Q: The target is a DUF6973 domain-containing protein from Neisseriaceae: MKFALRHPRIAIAIGSVHKDPGSTLEPNISTITSTFQLNLFPNSEFGGEGGVGNAFRHVLWQAIITREFGKDIAVKVGNSHESGEKINYSIKRNLSLDKADEMIDQLNNEIGREIALNTNRLNTKELVGLILETYKNNGFYQAERNSNGNYDVVRKRLSEKDYQNTSNILIHLDNTGAGFKIQQRRKQIRAQISARQWRR

The starting binder is an antibody Fv: VH: EVQLVQSGAEVKKPGESLKISCKGSGYSSYSLWIGWVRQMPGKGLEWMGIIDLYNSDTRYSPSFQGQVTISADKSITTAYLQWSSLKASDTAMYYCARMGIIPILNRLDLWGQGTLVTVSS VL: DIVMTQTPLSSPVTLGQPASISCRSSQSLLYSEYFNLLSWLQQRPGQPPRLLIYEASIRASGVPDRFSGSGAGTDFTLKISRVEAEDVGVYYCMQNKQEPLTFGGGTKVEIK

The predicted pose of the binder on its target:
Amino acid sequence: MKFALRHPRIAIAIGSVHKDPGSTLEPNISTITSTFQLNLFPNSEFGGEGGVGNAFRHVLWQAIITREFGKDIAVKVGNSHESGEKINYSIKRNLSLDKADEMIDQLNNEIGREIALNTNRLNTKELVGLILETYKNNGFYQAERNSNGNYDVVRKRLSEKDYQNTSNILIHLDNTGAGFKIQQRRKQIRAQISARQWRR
Amino acid sequence: EVQLVQSGAEVKKPGESLKISCKGSGYSSYSLWIGWVRQMPGKGLEWMGIIDLYNSDTRYSPSFQGQVTISADKSITTAYLQWSSLKASDTAMYYCARMGIIPILNRLDLWGQGTLVTVSS
Amino acid sequence: DIVMTQTPLSSPVTLGQPASISCRSSQSLLYSEYFNLLSWLQQRPGQPPRLLIYEASIRASGVPDRFSGSGAGTDFTLKISRVEAEDVGVYYCMQNKQEPLTFGGGTKVEIK
């Protein structure tokens, strides 16, 4: 809330995930990020929180925000999503799920910011490709359930299989993460707008 | 399978020029950063500098600025380390190593086999 | 430049016994509030260096669990719980918080 009052244009540009991303021609950053994540790492296969899709989404989300608005803004936005729980980042073992989830989100947010600061002139699709390669080569943070029923925060690489599969899918996505269905729906929306304008 | 393969050992005289290479294989990277590390006989490791093969952005350790040239040819995924006039004190093993694009990814996790350079009259 | 000071310079060890190597930096290696950017390298005789530990405590892929790293800020430790013959070599700490990257002077581990 406080961030949106101080930075209203930036808050709109980041926005919230749109439930129907094909209904808009100009999606916000949160929607773009979610669209890439769900096409590359669908929840039916990769699971939700603490997993591969979540790690990818946080890295990409913060990388885009940093590219567009700088690190200071990206840190403020990332901090506004905190649960309010105190986290000791030196202790990565035997955590509650909530602490593990927040820890991996903040660590992956920092990775995303740092990637963006050290890479210039990448469009979003190119940035996604770099992030996938970095995930394979260097790993991001994930939560794993341990034998005590608690969670460990681990640095984990994307498998070669998953890297190849996501790279192949990425070829067919545009800079908003839109695949064939969303692209076709947007084509139909543009045609409807053009037909109205043309009759004038 | 990612590998760094360096050019073979060199025996040179003082005043001669030299260019040694480090070729990355198995890469399909948007970015690859290569660092050069010197190890003088019986001594420890010294970081010489780094190059981004993507855009040839190059940075040197202050101790090596002006002493060597680091360059790259991205079309063949190769970094180079080059002297215009060798000195006997340049006798050392030279390693290339993969560096990450950012400090938290910069782990030196892949090393070339090394190139021994011997400079003697 | 961040100065890295390693002790001991030489660590002769009986097979199967533990070894412990210390590394101290001239300034904190804590980066971005989250990461201690300290690595441990192993160099076996006649071989290039090999990454053992990064971020102070994370083992690199393929590194046996008898190797462990600990520490934060300016003081770090590498431990080998049970030294084996293949562990003979020189161990270096390295900081990657800022350029130039700098190394400790090395610790030679050898079998008595």

Where do they meet?

A: The site spans target helices bearing Leu107 to Asn118 and Leu130 to Asn138, plus nearby Tyr141, Arg155 and Arg157. Binder residues carry H: for heavy chain or L: for light, target residues have no prefix, and numbering is sequential along each chain. All structures and binding effects here are computed, not measured.

Q: What do H:S28G and H:Y30F do?

A: H:Ser28 grazes Glu133 and Tyr163, while H:Tyr30 rests on Gly129 and Leu130 and hydrogen-bonds through its backbone to Glu133. The design is a poorer predicted binder than the start. It has no reliable pose, so contacts cannot explain why.

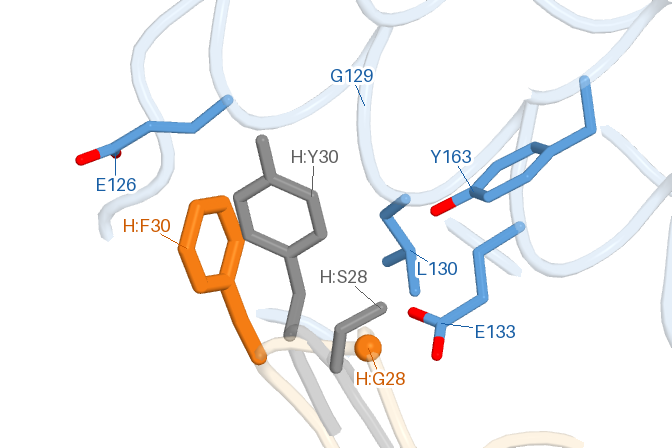
H:Y30F and H:S28G are overlaid on the earlier pose near Leu130 and Glu133, with old side chains gray, new ones orange and target residues blue. Only one of the repeated predictions is pictured each time, with dashes for its possible hydrogen bonds; the text follows the consensus of the predictions, so the two can differ.

Q: And L:Y31F with L:Y34R?

A: L:Tyr31 hydrogen-bonds to Glu114, and L:Tyr34 lies against Tyr89, Leu107 and Glu110. The pair is computed to be unfavorable. The new pose is uncertain, but losing a bonding hydroxyl or an aromatic packing surface could be responsible.

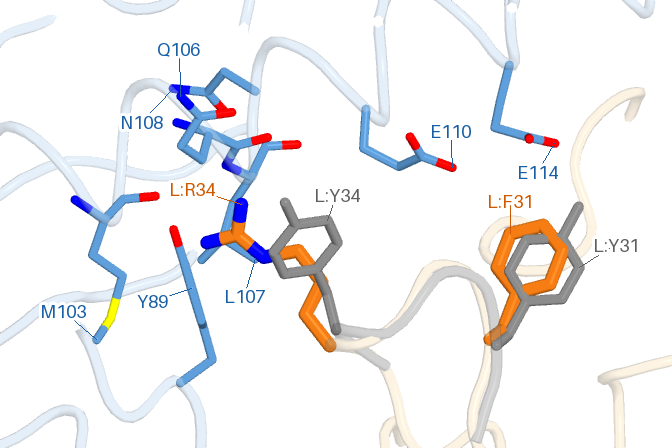
L:Y34R and L:Y31F are overlaid on the earlier pose near Tyr89, Leu107, Glu110 and Glu114.

Q: What about H:S29T and L:I58W?

A: The H:Ser29 backbone hydrogen-bonds to Glu133, and L:Ile58 only skims Tyr141 and Arg155. This design is predicted to bind more tightly and becomes the current lead. H:Thr29 loses the hydrogen bond, whereas L:Trp58 lies against Lys92, Tyr141, Val154 and Arg155. The broad indole may cover surface that isoleucine hardly reaches, though neither mutation is tested alone.

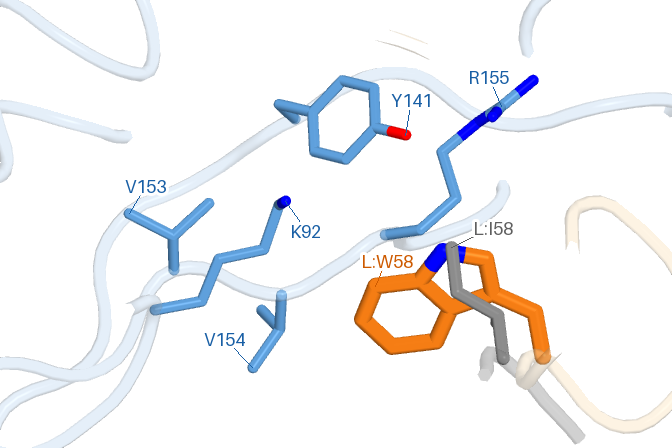
L:I58W is shown with Lys92, Tyr141, Val154 and Arg155.

Q: How do H:S31K and L:S61W fare on that background?

A: H:Ser31 brushes Leu130 and Glu133, and L:Ser61 brushes Arg157. Together the mutations are predicted to be damaging. H:Lys31 just reaches Thr119, L:Trp61 remains marginal at Arg157, and H:Arg107 loses a hydrogen bond to the Asn137 backbone. The extra bulk apparently buys no packing.

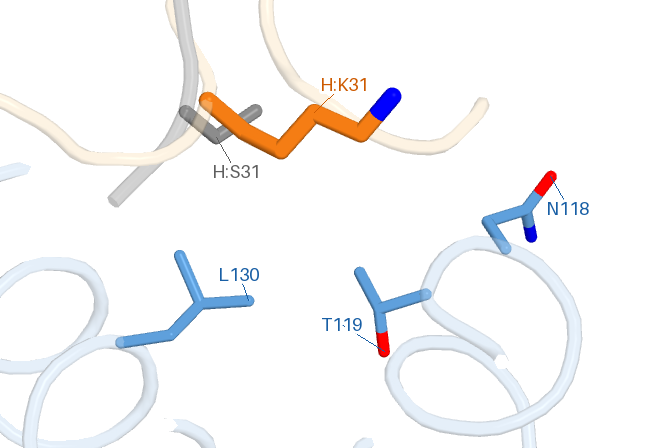
H:S31K is shown with Asn118, Thr119 and Leu130.

Q: What happens with L:F35D and L:Y54I?

A: L:Phe35 sits against Leu107, Glu110 and Tyr141, while framework residue L:Tyr54 lightly contacts Asn138 and Arg155. The result is a far poorer predicted binder, with no dependable pose. Aspartate would remove a ring and bring negative charge near Glu110, both plausible costs.

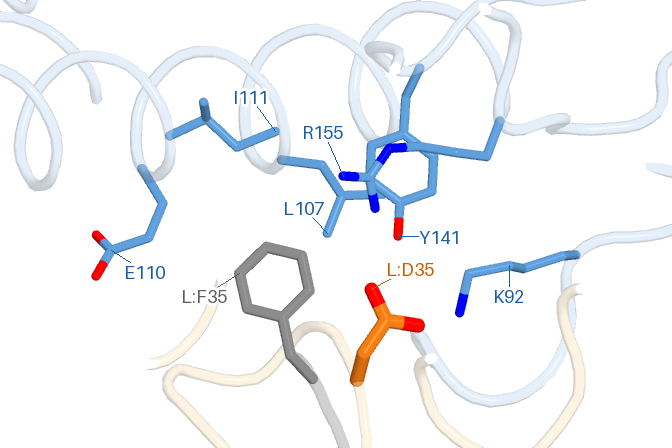
L:F35D is overlaid on the earlier pose near Leu107, Glu110 and Tyr141.

Q: And H:Y27H with H:S31F?

A: H:Tyr27 has no lasting target contact, and H:Ser31 lies at the fringe of Leu130 and Glu133. This pair is computed to be strongly unfavorable. Without a trustworthy pose, crowding by phenylalanine or a reshaped CDR-H1 loop is only a guess.

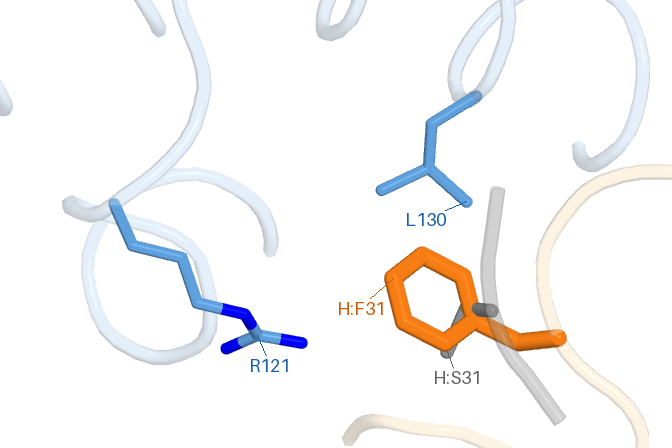
H:S31F is shown with Arg121 and Leu130.

Q: What of H:I102N and L:S32G?

A: H:Ile102 in CDR-H3 presses against Glu114, Ile115 and Asn118, and L:Ser32 hydrogen-bonds to Glu110. The design is predicted to bind much more weakly. Its placement is unresolved, but it probably sacrifices nonpolar packing and a hydrogen bond along the same helix.

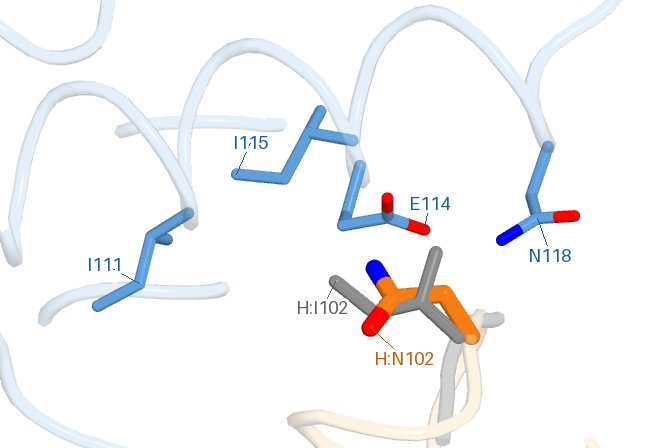
H:I102N is shown with Ile111, Glu114, Ile115 and Asn118.

Q: How about H:L105W and H:R107S?

A: H:Leu105 touches Thr134 and Asn138. H:Arg107 hydrogen-bonds to Asn138 and the Asn137 backbone, but lies near the likewise positive Arg155. The pair is predicted to be advantageous and joins the current lead. H:Trp105 keeps leucine's partners and adds Ile111, Ile115 and Phe140, while H:Ser107 just grazes Arg155. Elsewhere, H:Ser31 gains a hydrogen bond to Asn137. Fuller hydrophobic packing and less charge repulsion may both contribute.

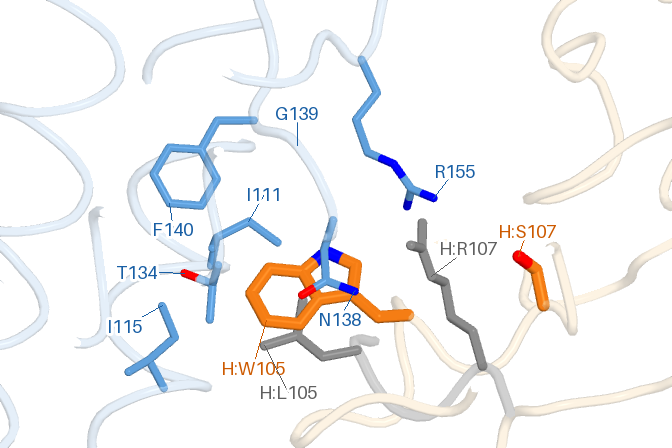
H:L105W and H:R107S are shown with Ile111, Ile115, Asn138, Phe140 and Arg155.

Q: What do H:Y30R and H:L108M do?

A: H:Tyr30 now makes a backbone hydrogen bond to Glu133, and H:Leu108 has no persistent target contact. This is a better predicted binder, so both mutations are carried forward. H:Arg30 lies against Leu130, perhaps using its aliphatic stem, and H:Met108 stays off the interface. These contacts do not clearly explain the gain.

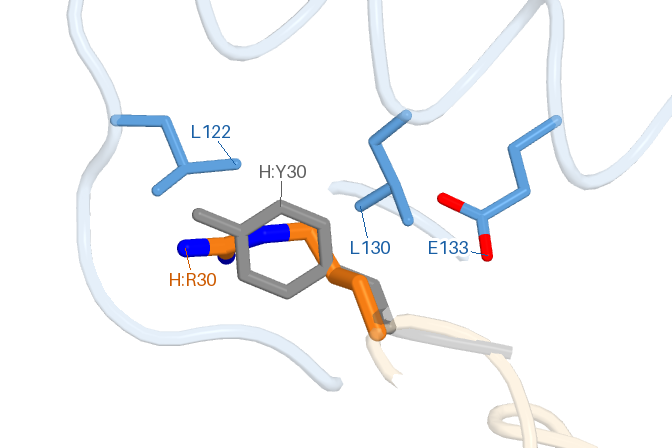
H:Y30R is shown with Leu122, Leu130 and Glu133.

Q: And H:R30G with H:N55S?

A: H:Arg30 rests on Leu130, while H:Asn55 skims Asn120. The combination is computed to be unfavorable. H:Gly30 scarcely reaches Leu130 or Glu133, H:Ser55 makes no stable contact, and H:Ile101 leaves Ile115. Glycine may give up useful packing and loosen the loop.

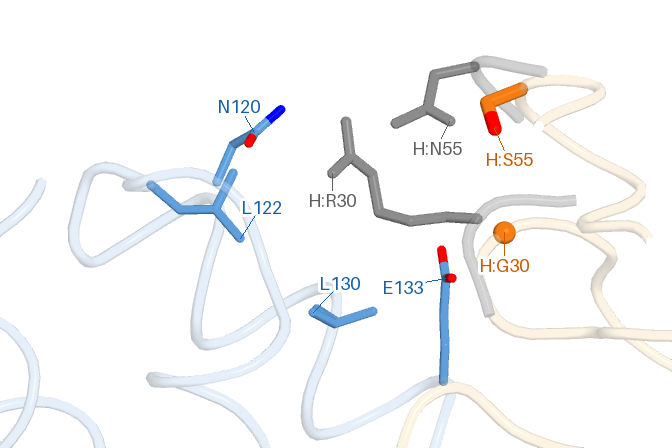
H:R30G and H:N55S are shown with Asn120, Leu130 and Glu133.

Q: What about H:R30Y and L:E55I?

A: H:Arg30 contacts Leu130, and L:Glu55 forms a hydrogen bond with Tyr141 and a salt bridge with Arg155. These mutations are predicted to be severely damaging. The pose shifts: H:Tyr30 meets Leu122 and Leu130, L:Ile55 hardly engages either former partner, and H:Ser31 loses its bonds to Glu133 and Asn137. Removing the charge partner of Arg155 is a likely cost, though the return to tyrosine may also matter.

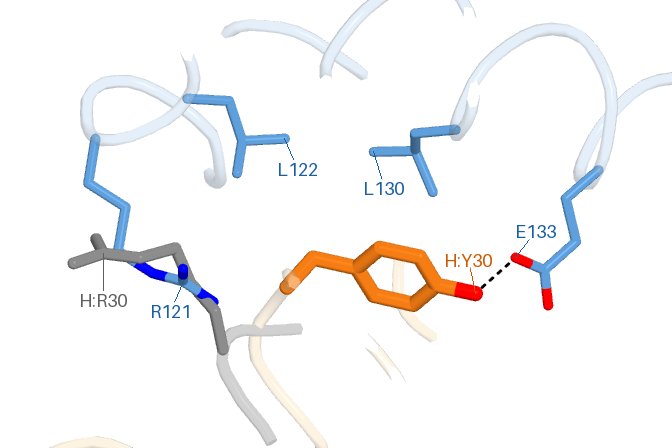
H:R30Y is shown near Leu122, Leu130 and Glu133, with the old binder overlaid on the new pose.

Q: How do H:W105H and L:F35L fare?

A: H:Trp105 spans Ile111, Ile115, Thr134, Asn138 and Phe140, while L:Phe35 covers Leu107, Glu110 and Tyr141. The design is predicted to bind far more weakly than the current lead. H:His105 touches Asn138 and hydrogen-bonds to the Gly139 backbone, and L:Leu35 retains only Leu107. The new bond seems a poor exchange for the hydrophobic surface left uncovered.

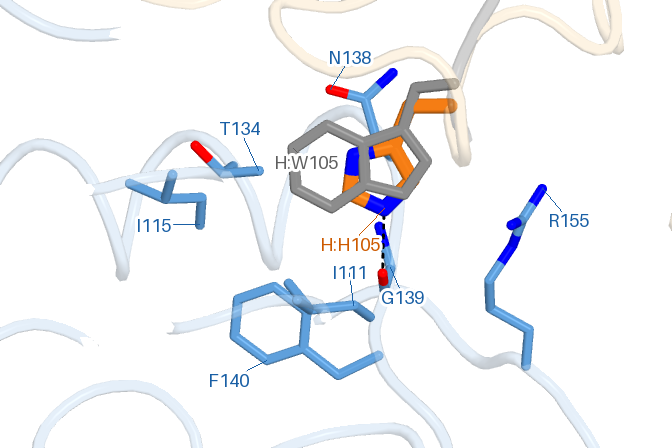
H:W105H is shown with Ile111, Ile115, Asn138, Gly139 and Phe140.

Q: What happens with L:S32D and L:F35V?

A: L:Ser32 hydrogen-bonds to Glu110, which L:Phe35 touches along with Leu107 and Tyr141. This pair is computed to be highly unfavorable. L:Asp32 gains a salt bridge to Lys71 but sits near the negative Glu110 and Glu114, and L:Val35 makes only glancing contact. Repulsion and lost packing probably outweigh the bridge.

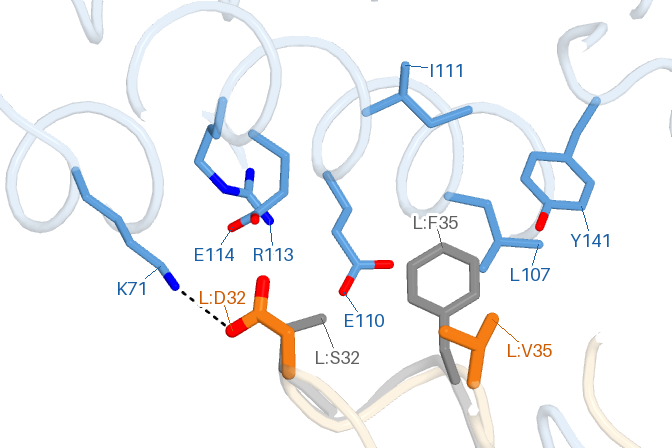
L:S32D and L:F35V are shown with Lys71, Leu107, Glu110, Glu114 and Tyr141.

Q: And L:Y34G with L:F35L?

A: L:Tyr34 lies across Tyr89, Gln106, Leu107 and Glu110, and L:Phe35 shares the last two and adds Tyr141. The result is a much poorer predicted binder. L:Gly34 merely brushes Tyr89, and L:Leu35 again keeps only Leu107. The neighboring rings appear to provide a broad face against the helix, which new CDR-H3 contacts fail to replace.

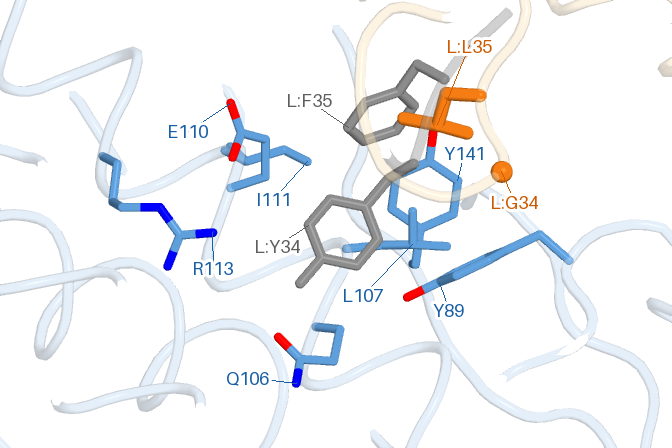
L:Y34G and L:F35L are shown with Tyr89, Gln106, Leu107, Glu110 and Tyr141.

Q: What of H:P103S and H:W105N?

A: H:Pro103 grazes Glu114 and Asn118, and H:Trp105 occupies the patch around Ile111, Ile115 and Phe140. The change is predicted to be very damaging. H:Ser103 has no lasting contact, while H:Asn105 touches Asn138 and hydrogen-bonds to Arg155. A small polar side chain probably leaves the patch bare, and losing proline may make the loop more flexible.

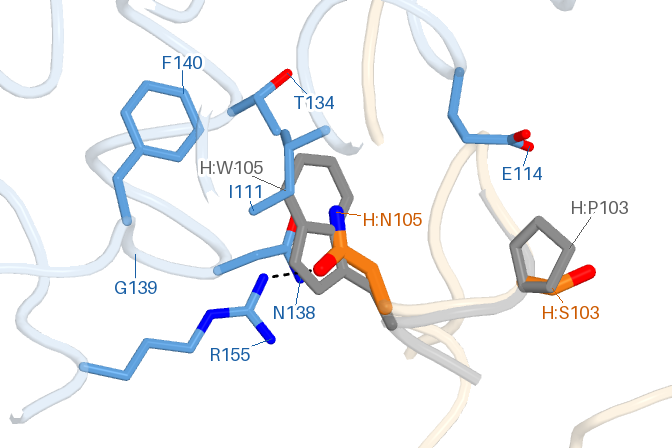
H:W105N and H:P103S are shown with Ile111, Glu114, Asn138, Phe140 and Arg155.

Q: How about L:Y31N and L:W58Q?

A: L:Tyr31 leans on and hydrogen-bonds to Glu114, and L:Trp58 now rests against Lys92, Val153 and Val154. The pair is predicted to be tolerated, with about the same binding, and the current lead stays. L:Asn31 only skims Glu110, and L:Gln58 only skims Lys92 and Val153. A new hydrogen bond from L:Ser32 to Lys71 may compensate, but the contacts do not fully explain the tolerance.

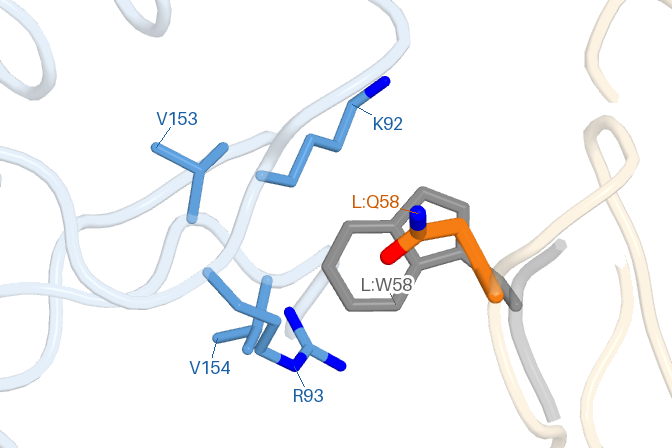
L:W58Q is shown with Lys92, Arg93, Val153 and Val154.

Q: What do H:I102S and H:W105L do?

A: H:Ile102 contacts Glu114, Ile115 and Asn118, while H:Trp105 bridges the two helices and Phe140. This design is predicted to bind more weakly. H:Ser102 hydrogen-bonds to Glu114, and H:Leu105 keeps Ile115, Thr134 and Asn138 but misses Ile111 and Phe140. That partial nonpolar coverage may be why the setback is smaller than with histidine or asparagine, although the accompanying mutations differ.

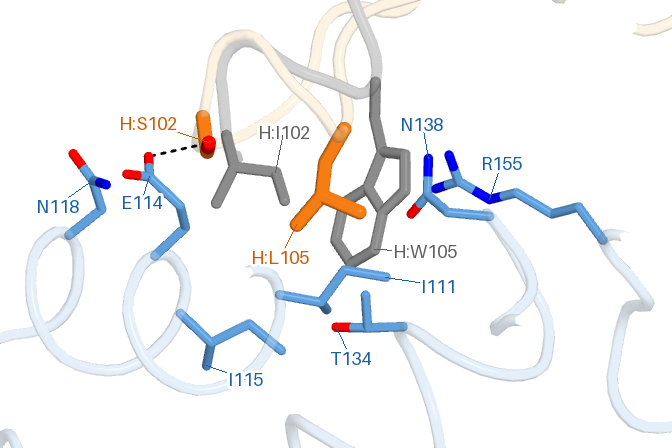
H:W105L and H:I102S are shown with Ile111, Glu114, Ile115, Thr134 and Asn138.

Q: Which design comes out best overall?

A: It carries H:S29T, H:Y30R, H:L105W, H:R107S, H:L108M and L:I58W, and is a far better predicted binder than the start, with a confidently modelled interface. Its sequence is: VH: EVQLVQSGAEVKKPGESLKISCKGSGYSTRSLWIGWVRQMPGKGLEWMGIIDLYNSDTRYSPSFQGQVTISADKSITTAYLQWSSLKASDTAMYYCARMGIIPIWNSMDLWGQGTLVTVSS VL: DIVMTQTPLSSPVTLGQPASISCRSSQSLLYSEYFNLLSWLQQRPGQPPRLLIYEASWRASGVPDRFSGSGAGTDFTLKISRVEAEDVGVYYCMQNKQEPLTFGGGTKVEIK

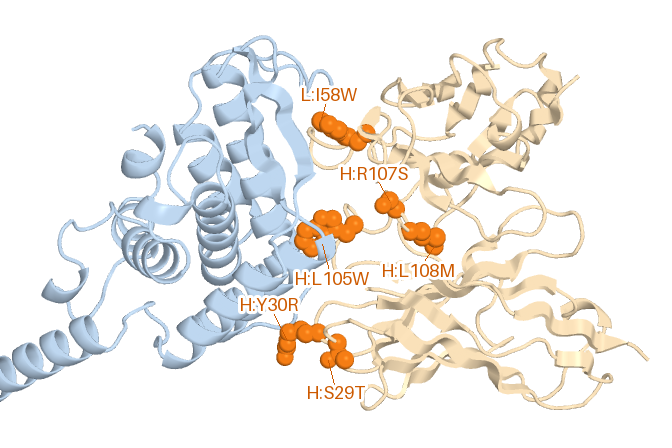
The whole final complex is shown with the target pale blue, the binder pale orange and side chains that differ from the start as orange spheres.

Q: What does this target want from a binder?

A: Because mutations come in pairs, individual roles are inferences. The predictions favor a large hydrophobic ring at H:Trp105, reaching Ile111, Ile115 and Phe140, supported by nonpolar H:Ile101 and H:Ile102. They also favor aromatic L:Tyr34 and L:Phe35 over Leu107 and Glu110.

Around that core, they favor acidic L:Glu55 facing Arg155, small hydrogen-bonding residues at H:Ser31 and L:Ser32, neutral H:Ser107, and the long H:Arg30 against Leu130. L:Tyr31 and L:Trp58 appear more negotiable.

They disfavor shrinking the core side chains or making them polar, adding bulk at H:Ser31, and placing negative charge beside Glu110 and Glu114. In these models, a new hydrogen bond or salt bridge does not make up for lost packing in the core.